Substitutions in an antibody Fv against a Staphylococcaceae helix-turn-helix transcriptional regulator

The target is a helix-turn-helix transcriptional regulator from Staphylococcaceae: MFKLSNFKYNLRKARKSRKMTQVQLAEKIGASSQVISNLERGYTNPRGQDIERIAHALNYPVNSLISSDIKLDFEPIIFSDKAAFDSLPKSEQKRIYETLQEQADFLVQRAVKNNQPK

The starting Fv, with heavy (HC) and light (LC) chains each numbered sequentially: VH: EVQLVESGGGLVQPGGSLRLSCAASGFTFSAYNMNWVRQAPGKGLEWVGSILLEFNNYTTHYAESVKGRFTISRDDSKNSLYLQMNSLKTEDTAVYYCARENGDYNEDFNVFLYLDPWGQGTTVTVSS VL: DIVMTQTPLSLSVTPGQPASISCKSSQSVVDEEGDTELNWVLQKPGQSPQRLIYEGKRRASGVPDRFSGSGSGTDFTLKISRVEAEDVGVYYCMQLYGLATFGQGTKLEIK

Computed backbone of the complex, before any changes:
């Protein structure tokens, strides 16, 4: 069962992509701006029908709001030959991403150690 | 004028129960998260708990020191916030304040959170 | 819980002199967008608490400009450029990034 722990992150991204303030989104769904603030803080989880109302107000795909994928605030990895990557089986695409994640974790761990005070 | 007025404080024995009320006026009560904060005699401020909005299913959060013993509720039709305190201990002796959780969201995309206003407080004394 | 630690816990200041209060949080109280959920609250003798500074640096309505807030991440400072008699009371930092927590308070007195 997927947790909606990423909903707060997905909601903020979706709202910002539509250049909409929390007040404006709240007005579109007939709620106080604190409703949106509470959701974006992770203070509470949305109900299913509230997800649909929010998605409709944003003109945004429901599946993108409830996605369990963690989207980092970094630029996406750009393959020099995207067509070659896209042509691979999904299993190979997944393996490439997993390898990239392992390398990123290693580099971060090394950077943390190198920046520890003596 | 925006006002919060607490009531229901008093003297109670350890193990007893007490219900505090906070009457709100001068603003749309149903649009704001509400908080309880307490202050033991001669001590600092301690957050007790919060309650969110109807859209947020009135979700509540509590400090670990009161979890399982205290219950926060609200009645938006009466502009009232409540604190039900059960299994009271001497360390629950304090002045209890209600406070409105607020946010500023003018021209920025961001909400700045703060507590304003605060009520005058109501005193709870837990003593044998 | 995010622990808020204030120093000093007590401060005695000659009128007209500056005062400075430090607040340190156990983890960042700055959100993903860079917004700071750090507040300063003043409790004058015999009164309810009142807001003083929000967003770590913004003065609440009616707060004199001798009060200023600064800092980011985990380290925050409240400064009073010229302490006056009406400034006596207890100053608390508090955060709303997570479940609300307060510092221990700093009692300001006039020498």
């Amino acid at each position: 069962m997927f947790k909606l722990s990423n909903f707060k992150y997905n909601l903020r991204k979706a709202r910002k992509s539509r250049k909409m303030t929390q007040v404006q989104l709240a007005e579109k769904i007939g709620a106080s701006s604190q409703v949106i603030s509470n959701l974006e803080r992770g203070y509470t989880n949305p109900r299913g029908q509230d997800i649909e109302r929010i998605a409709h107000a944003l003109n945004y795909p429901v599946n993108s709001l409830i996605s369990s994928d963690i989207k980092l605030d970094f630029e996406p990895i750009i393959f020099s030959d995207k067509a070659a990557f896209d042509s691979l089986p999904k299993s190979e695409q997944k393996r490439i991403y997993e390898t990239l994640q392992e390398q990123a974790d290693f580099l971060v761990q090394r950077a943390v150690k190198n920046n520890q005070p003596k | 004028e925006v006002q919060l007025v607490e009531s229901g404080g008093g003297l109670v024995q350890p193990g007893g129960s007490l219900r505090l009320s906070c009457a709100a006026s001068g603003f749309t009560f149903s649009a704001y998260n509400m908080n309880w904060v307490r202050q033991a005699p001669g001590k600092g401020l301690e957050w007790v708990g919060s309650i969110l909005l109807e859209f947020n299913n009135y979700t509540t959060h509590y400090a670990e020191s009161v979890k399982g013993r205290f219950t926060i509720s609200r009645d938006d039709s009466k502009n009232s916030l409540y604190l039900q305190m059960n299994s009271l201990k001497t360390e629950d002796t304090a002045v209890y304040y209600c406070a409105r959780e607020n946010g500023d969201y003018n021209e920025d995309f961001n909400v700045f959170l703060y507590l304003d206003p605060w009520g005058q407080g109501t005193t709870v004394t837990v003593s044998s | 819980d995010i622990v808020m630690t204030q120093t000093p816990l007590s401060l005695s200041v000659t009128p007209g002199q500056p005062a400075s209060i430090s607040c340190k949080s156990s983890q960042s109280v700055v959100d993903e967008e860079g917004d700071t959920e750090l507040n300063w609250v003043l409790q004058k003798p015999g009164q309810s608490p009142q807001r003083l500074i929000y967003e770590g640096k913004r003065r609440a309505s009616g707060v004199p400009d001798r009060f200023s807030g600064s800092g980011s991440g985990t380290d925050f400072t409240l400064k009073i450029s010229r302490v006056e008699a009406e400034d006596v009371g207890v100053y608390y930092c508090m955060q709303l990034y997570g479940l609300a927590t307060f510092g221990q308070g700093t009692k300001l007195e006039i020498k």

Every structure and outcome here comes from computational prediction, not from measurement.

Round 1, HC p.Asn56Leu + p.Val111Trp, comes out behind the starting design in the prediction. HC Asn56 hydrogen bonds to target Asn38, and HC Val111 rests against target Gln22. Leucine cannot make that bond and tryptophan is far bulkier than valine, but the variant has no reliable placement, so either could be responsible. The start remains the incumbent.

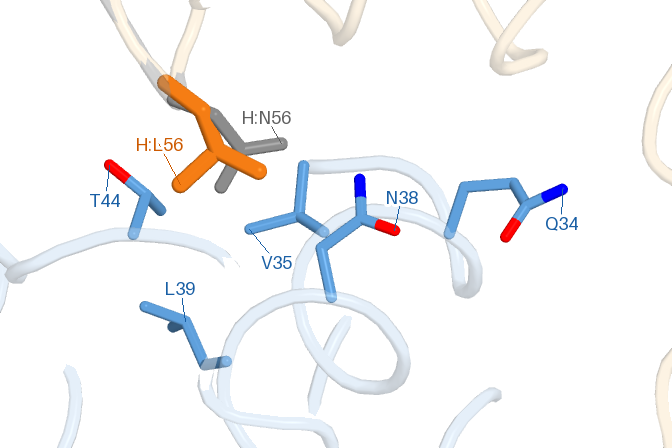
HC p.Asn56Leu near target Val35, Asn38 and Thr44, with the old side chain gray, the new one orange and target residues blue. Each close-up shows one of several predicted models, with close polar atoms joined by dashes; the text goes by what most predictions agree on, which may be fewer bonds.

Round 2, HC p.Ala31Gln + p.Asn33Tyr, is predicted to be harmful. In the incumbent, the HC Ala31 backbone bonds to target Ser32, while HC Asn33 bonds to target Gln34 through its backbone and Asn38 through its side chain. The new complex is uncertain, though tyrosine may be too large for this polar spot.

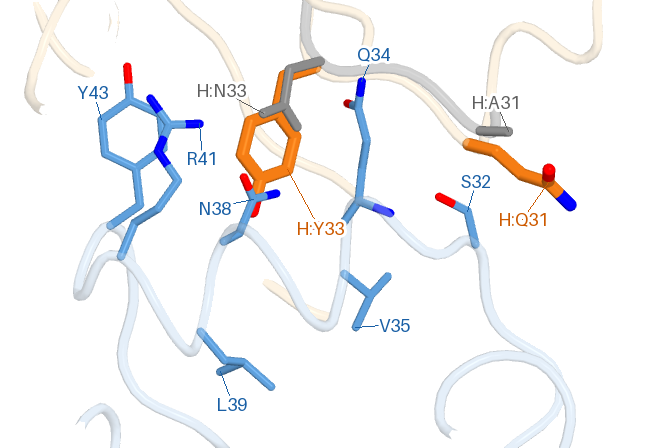
HC p.Ala31Gln + p.Asn33Tyr overlaid on the earlier pose, near target Ser32, Gln34 and Asn38.

In round 3, HC p.Asn33Phe + p.Ser50Phe comes out behind in the prediction. Phenylalanine cannot reproduce the HC Asn33 bond to target Asn38, and HC Ser50 has no consistent target contact to improve. The added rings might crowd the site, but there is no dependable pose to check.

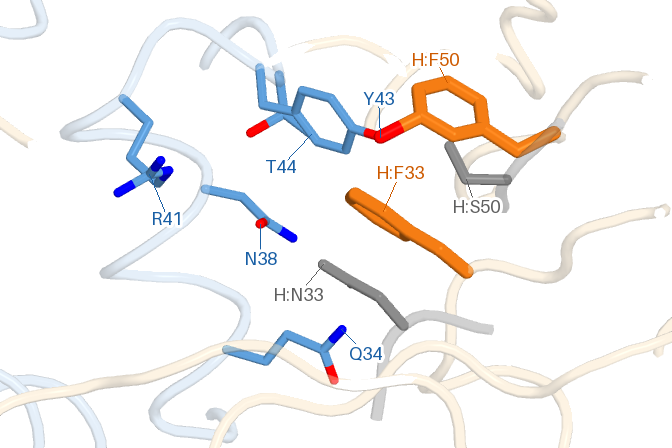
HC p.Asn33Phe + p.Ser50Phe beside target Gln34, Asn38 and Tyr43.

Round 4 tries HC p.Leu52Ile + p.Leu53Ile, which is predicted to be harmful. HC Leu52 lies against target Asn38, Tyr43 and Thr44, and HC Leu53 against target Gln34 and Val35. The variant cannot be placed convincingly. Isoleucine is similarly hydrophobic but branches nearer the backbone, suggesting that shape matters at one or both positions.

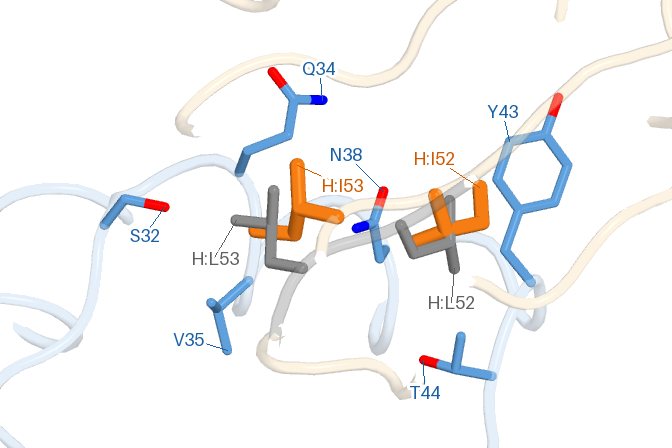
HC p.Leu52Ile + p.Leu53Ile with target Gln34, Val35, Asn38 and Tyr43.

Round 5, HC p.Ala31Glu + p.Tyr32Gln, is predicted to be harmless, about level with the incumbent. HC Glu31 touches target Ser32 but lacks alanine's backbone bond. HC Gln32 hydrogen bonds to target Gln34, which tyrosine only grazes, and HC Asn33 gains a bond there too. These extra polar contacts bring no clear advantage, and neither substitution is kept.

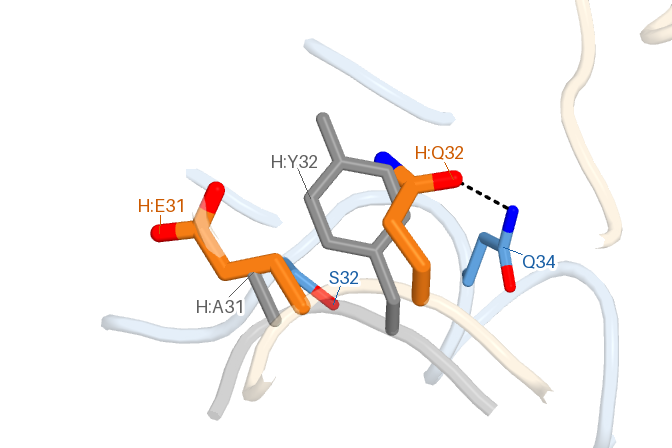
HC p.Ala31Glu + p.Tyr32Gln next to target Ser32 and Gln34.

With HC p.Leu53Asn + p.Asp108Tyr, round 6 comes out behind in the prediction. HC Asp108 only skims target Thr21, whereas HC Leu53 covers target Gln34 and Val35. Polar asparagine is probably a poorer partner for that valine, although the variant's contacts are unresolved.

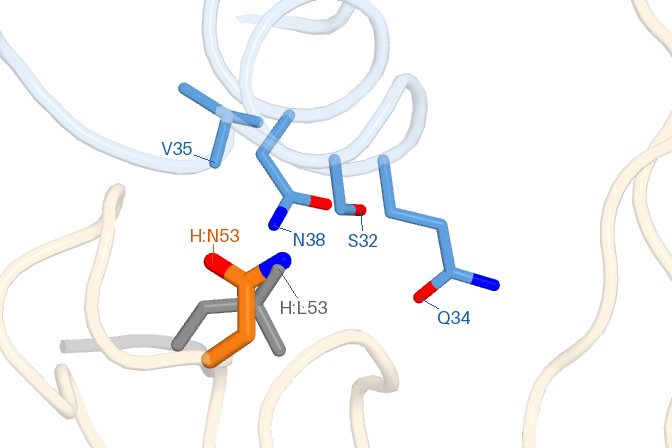
HC p.Leu53Asn overlaid on the earlier pose, near target Gln34 and Val35.

Round 7, HC p.Leu53Phe + p.Phe55Ile, is predicted to be harmful. The HC Phe55 ring spans target Ile29, Ala31, Val35, Asp50 and Arg53. Isoleucine may underfill that patch, and a ring may not fit where HC Leu53 sits. No trustworthy pose separates these explanations.

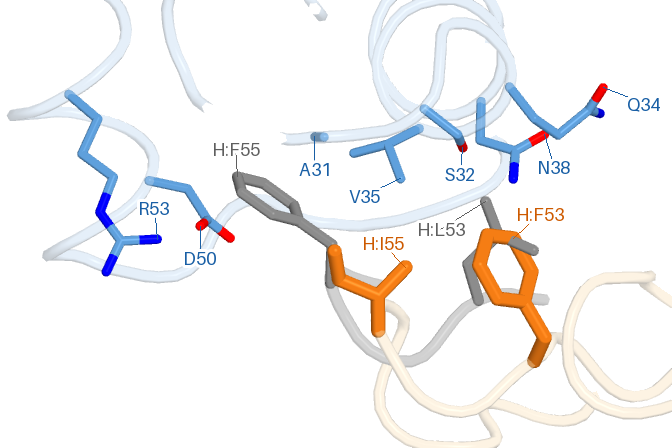
HC p.Leu53Phe + p.Phe55Ile among target Ala31, Val35, Asp50 and Arg53.

In round 8, HC p.Ala31Leu + p.Leu113Asp comes out behind in the prediction. HC Ala31 meets target Ser32 through its backbone, and HC Leu113 leans on target Arg41. Aspartate could in principle pair with arginine, but no clear complex emerges, perhaps because nonpolar packing is lost.

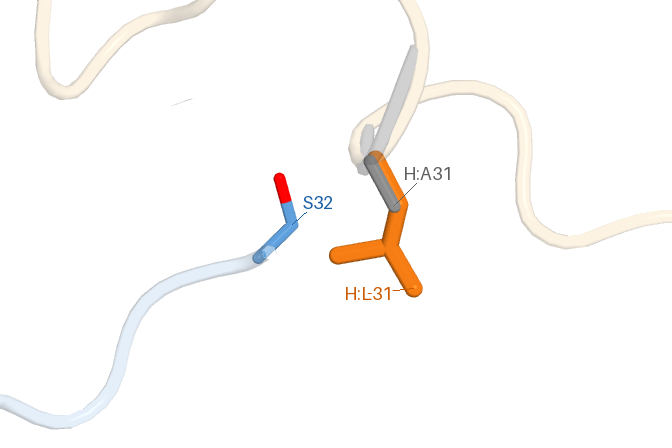
HC p.Ala31Leu beside target Ser32.

Round 9 brings HC p.Leu53Val + p.Asn102Tyr and is predicted to be harmful. Valine has less reach toward target Gln34 and Val35 than HC Leu53, while tyrosine adds bulk where HC Asn102 just brushes target Gln34. Either could spoil the fit, and the variant's placement is uncertain.

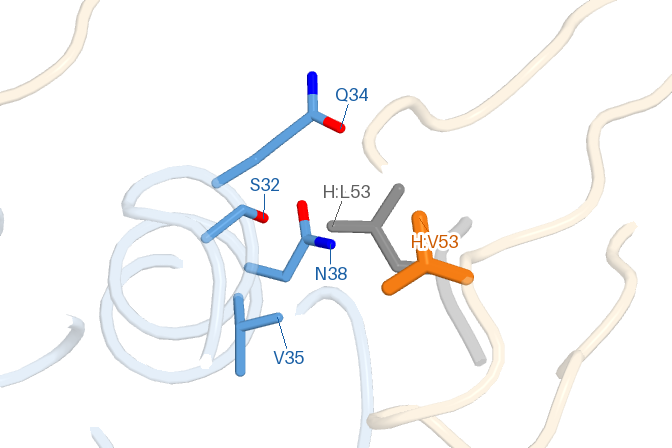
HC p.Leu53Val near target Gln34 and Val35.

Round 10, HC p.Asn57Tyr + p.Gly103Arg, comes out far ahead in the prediction. HC Asn57 scarcely reaches target Arg47, whereas tyrosine lies against target Arg47 and Asp50 and hydrogen bonds to the latter. HC Gly103 hardly meets target Gln34, whereas arginine bonds to target Ser32 and Ser33. HC Asn56 also gains contact with target Val35. Both longer side chains seem to bridge gaps, though their contributions cannot be separated. This variant becomes the incumbent.

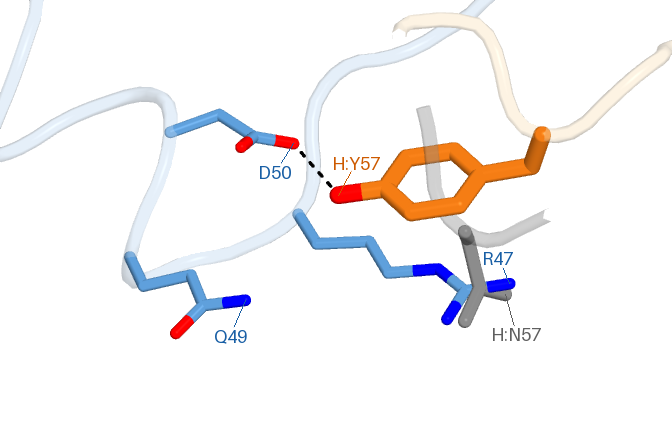
HC p.Asn57Tyr with target Arg47, Gln49 and Asp50.

Round 11, HC p.Phe109Gly + LC p.Gly98Arg, is predicted to be helpful. HC Phe109 rests on target Thr21, while glycine only skims target Thr21, Gln22 and Val23. LC Arg98 grazes target Tyr43, where glycine has no regular contact. These contacts do not explain the gain. Both substitutions join the incumbent.

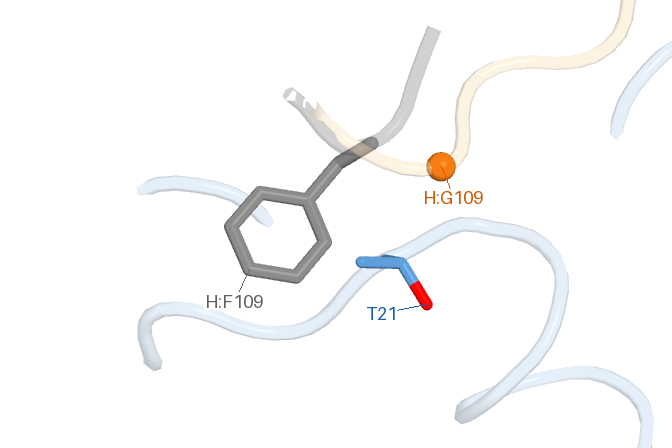
HC p.Phe109Gly near target Thr21, with the old binder overlaid on the new pose.

In round 12, HC p.Asn56Ser + p.Thr59Asp comes out behind in the prediction. HC Ser56 keeps the bond to target Asn38 but loses packing against target Val35 and Thr44. HC Asp59 retains threonine's bond to target Thr44 and adds a salt bridge to target Arg47. Nearby, HC Tyr57 gains contacts with target Pro46 and the Arg47 backbone, but HC Phe55 loses target Ile29 and Arg53. The lost packing apparently outweighs the gains.

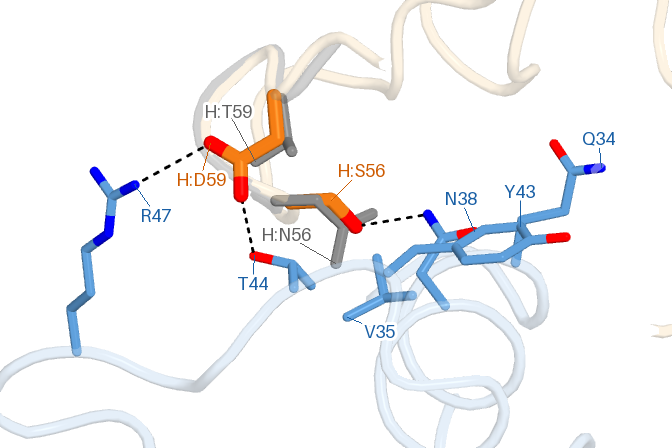
HC p.Asn56Ser + p.Thr59Asp near target Asn38, Thr44 and Arg47, with the old binder overlaid on the new pose.

Round 13, HC p.Asn56Leu + LC p.Leu96Ile, is predicted to be very harmful. HC Leu56 keeps asparagine's packing and also reaches target Leu39, but cannot bond to target Asn38. Although HC Tyr57 and Thr59 gain contacts, HC Ala31 and Asn33 lose their backbone bonds to target Ser32 and Gln34, and HC Leu52 leaves target Asn38. LC Ile96 preserves the backbone bonds to target Arg41 and Tyr43, making the HC substitution the likelier cause.

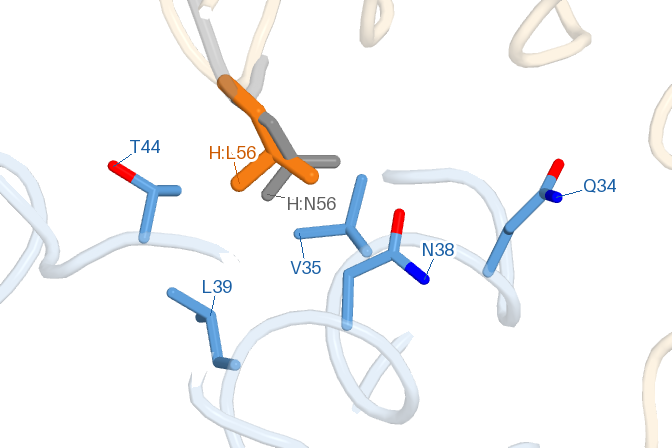
HC p.Asn56Leu among target Val35, Asn38, Leu39 and Thr44.

With HC p.Asn56Val + p.Val111Asn, round 14 comes out far behind in the prediction. Valine cannot supply the HC Asn56 bond to target Asn38. In this incumbent, HC Val111 sits against target Ser33 and Ser37 while its backbone bonds to target Gln22 and Arg41, an arrangement asparagine might disturb. The variant gives no credible pose to confirm either idea.

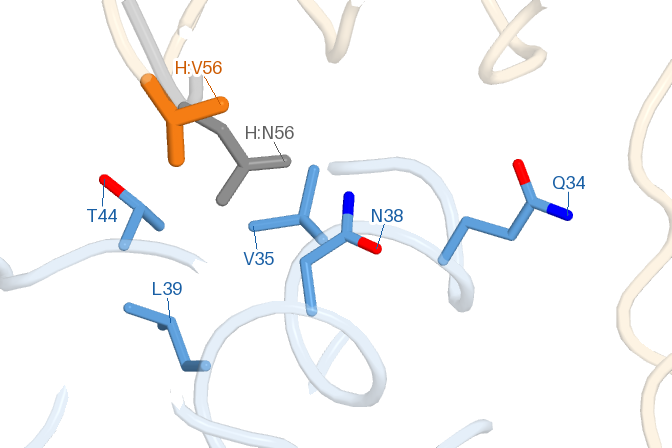
HC p.Asn56Val overlaid on the earlier pose, near target Val35, Asn38 and Thr44.

Round 15, HC p.Leu52Ile + p.Tyr57Asp, is predicted to be very harmful. HC Ile52 keeps leucine's partners. HC Asp57 still touches target Arg47 but loses tyrosine's packing and bond to target Asp50, whose like charge may repel it. HC Phe55 also loses target Arg53 and HC Asn56 loses target Val35, though HC Arg103 gains target Gln34. This points toward the aspartate without clearing the isoleucine, which also appears in round 4.

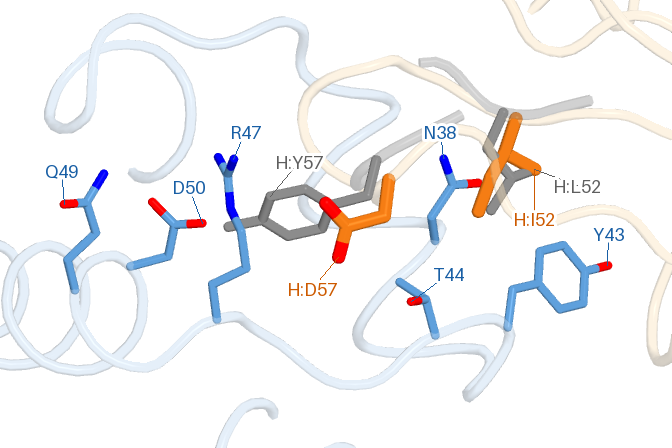
HC p.Leu52Ile + p.Tyr57Asp with target Asn38, Tyr43, Arg47 and Asp50.

In round 16, HC p.Ala31Asp + p.Phe112Thr comes out ahead in the prediction. HC Asp31 adds packing against target Ser32 and, unlike glutamate in round 5, keeps the backbone bond. HC position 112 only brushes target Arg41 before and after. Elsewhere, HC Arg103 gains a bond and packing with target Gln34, and the HC Asp108 backbone bonds to target Lys16, while LC Glu33 loses packing against that lysine. The benefit may therefore be partly indirect. Both substitutions are kept.

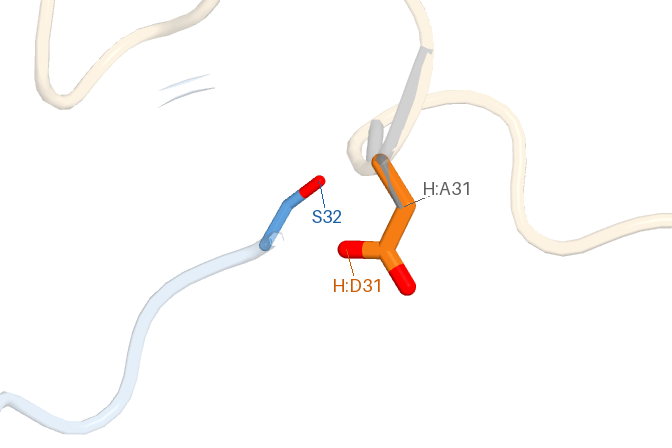
HC p.Ala31Asp beside target Ser32, with the old binder overlaid on the new pose.

The best design overall, far ahead of the start in the prediction, carries HC p.Ala31Asp + p.Asn57Tyr + p.Gly103Arg + p.Phe109Gly + p.Phe112Thr and LC p.Gly98Arg.

Its sequence: VH: EVQLVESGGGLVQPGGSLRLSCAASGFTFSDYNMNWVRQAPGKGLEWVGSILLEFNYYTTHYAESVKGRFTISRDDSKNSLYLQMNSLKTEDTAVYYCARENRDYNEDGNVTLYLDPWGQGTTVTVSS VL: DIVMTQTPLSLSVTPGQPASISCKSSQSVVDEEGDTELNWVLQKPGQSPQRLIYEGKRRASGVPDRFSGSGSGTDFTLKISRVEAEDVGVYYCMQLYRLATFGQGTKLEIK

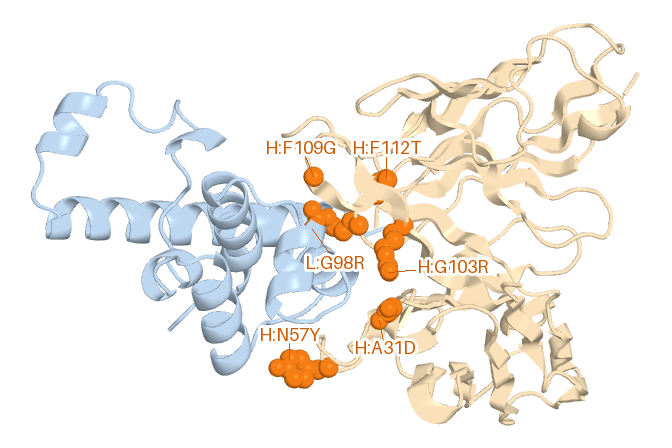
The final complex, with the target pale blue, the binder pale orange and side chains that differ from the start as orange spheres.

Substitutions come in pairs here, so preferences at single positions are inferences. The predictions favor asparagines at HC 33 and 56 to hydrogen bond with target Asn38, surrounded by hydrophobic HC Leu52, Leu53 and Phe55 over target Val35, Tyr43 and their neighbors. At the edges they favor long side chains that can hydrogen bond: HC Tyr57 toward target Arg47 and Asp50, and HC Arg103 toward target Ser33 and Gln34. The best model also keeps nonpolar HC Val111 and Leu113, places a short HC Asp31 against target Ser32, and meets target Arg12, Lys16 and Arg41 with acidic LC Asp31, Glu33 and Glu37.

The predictions disfavor aromatics at HC 33, nonpolar or shorter residues at HC 56, aspartate at HC 57, and reshaping the hydrophobic cluster, even conservatively. Around target Asn38, they favor preserving the existing bonds and packing over trading them for a new salt bridge or more hydrophobic contact.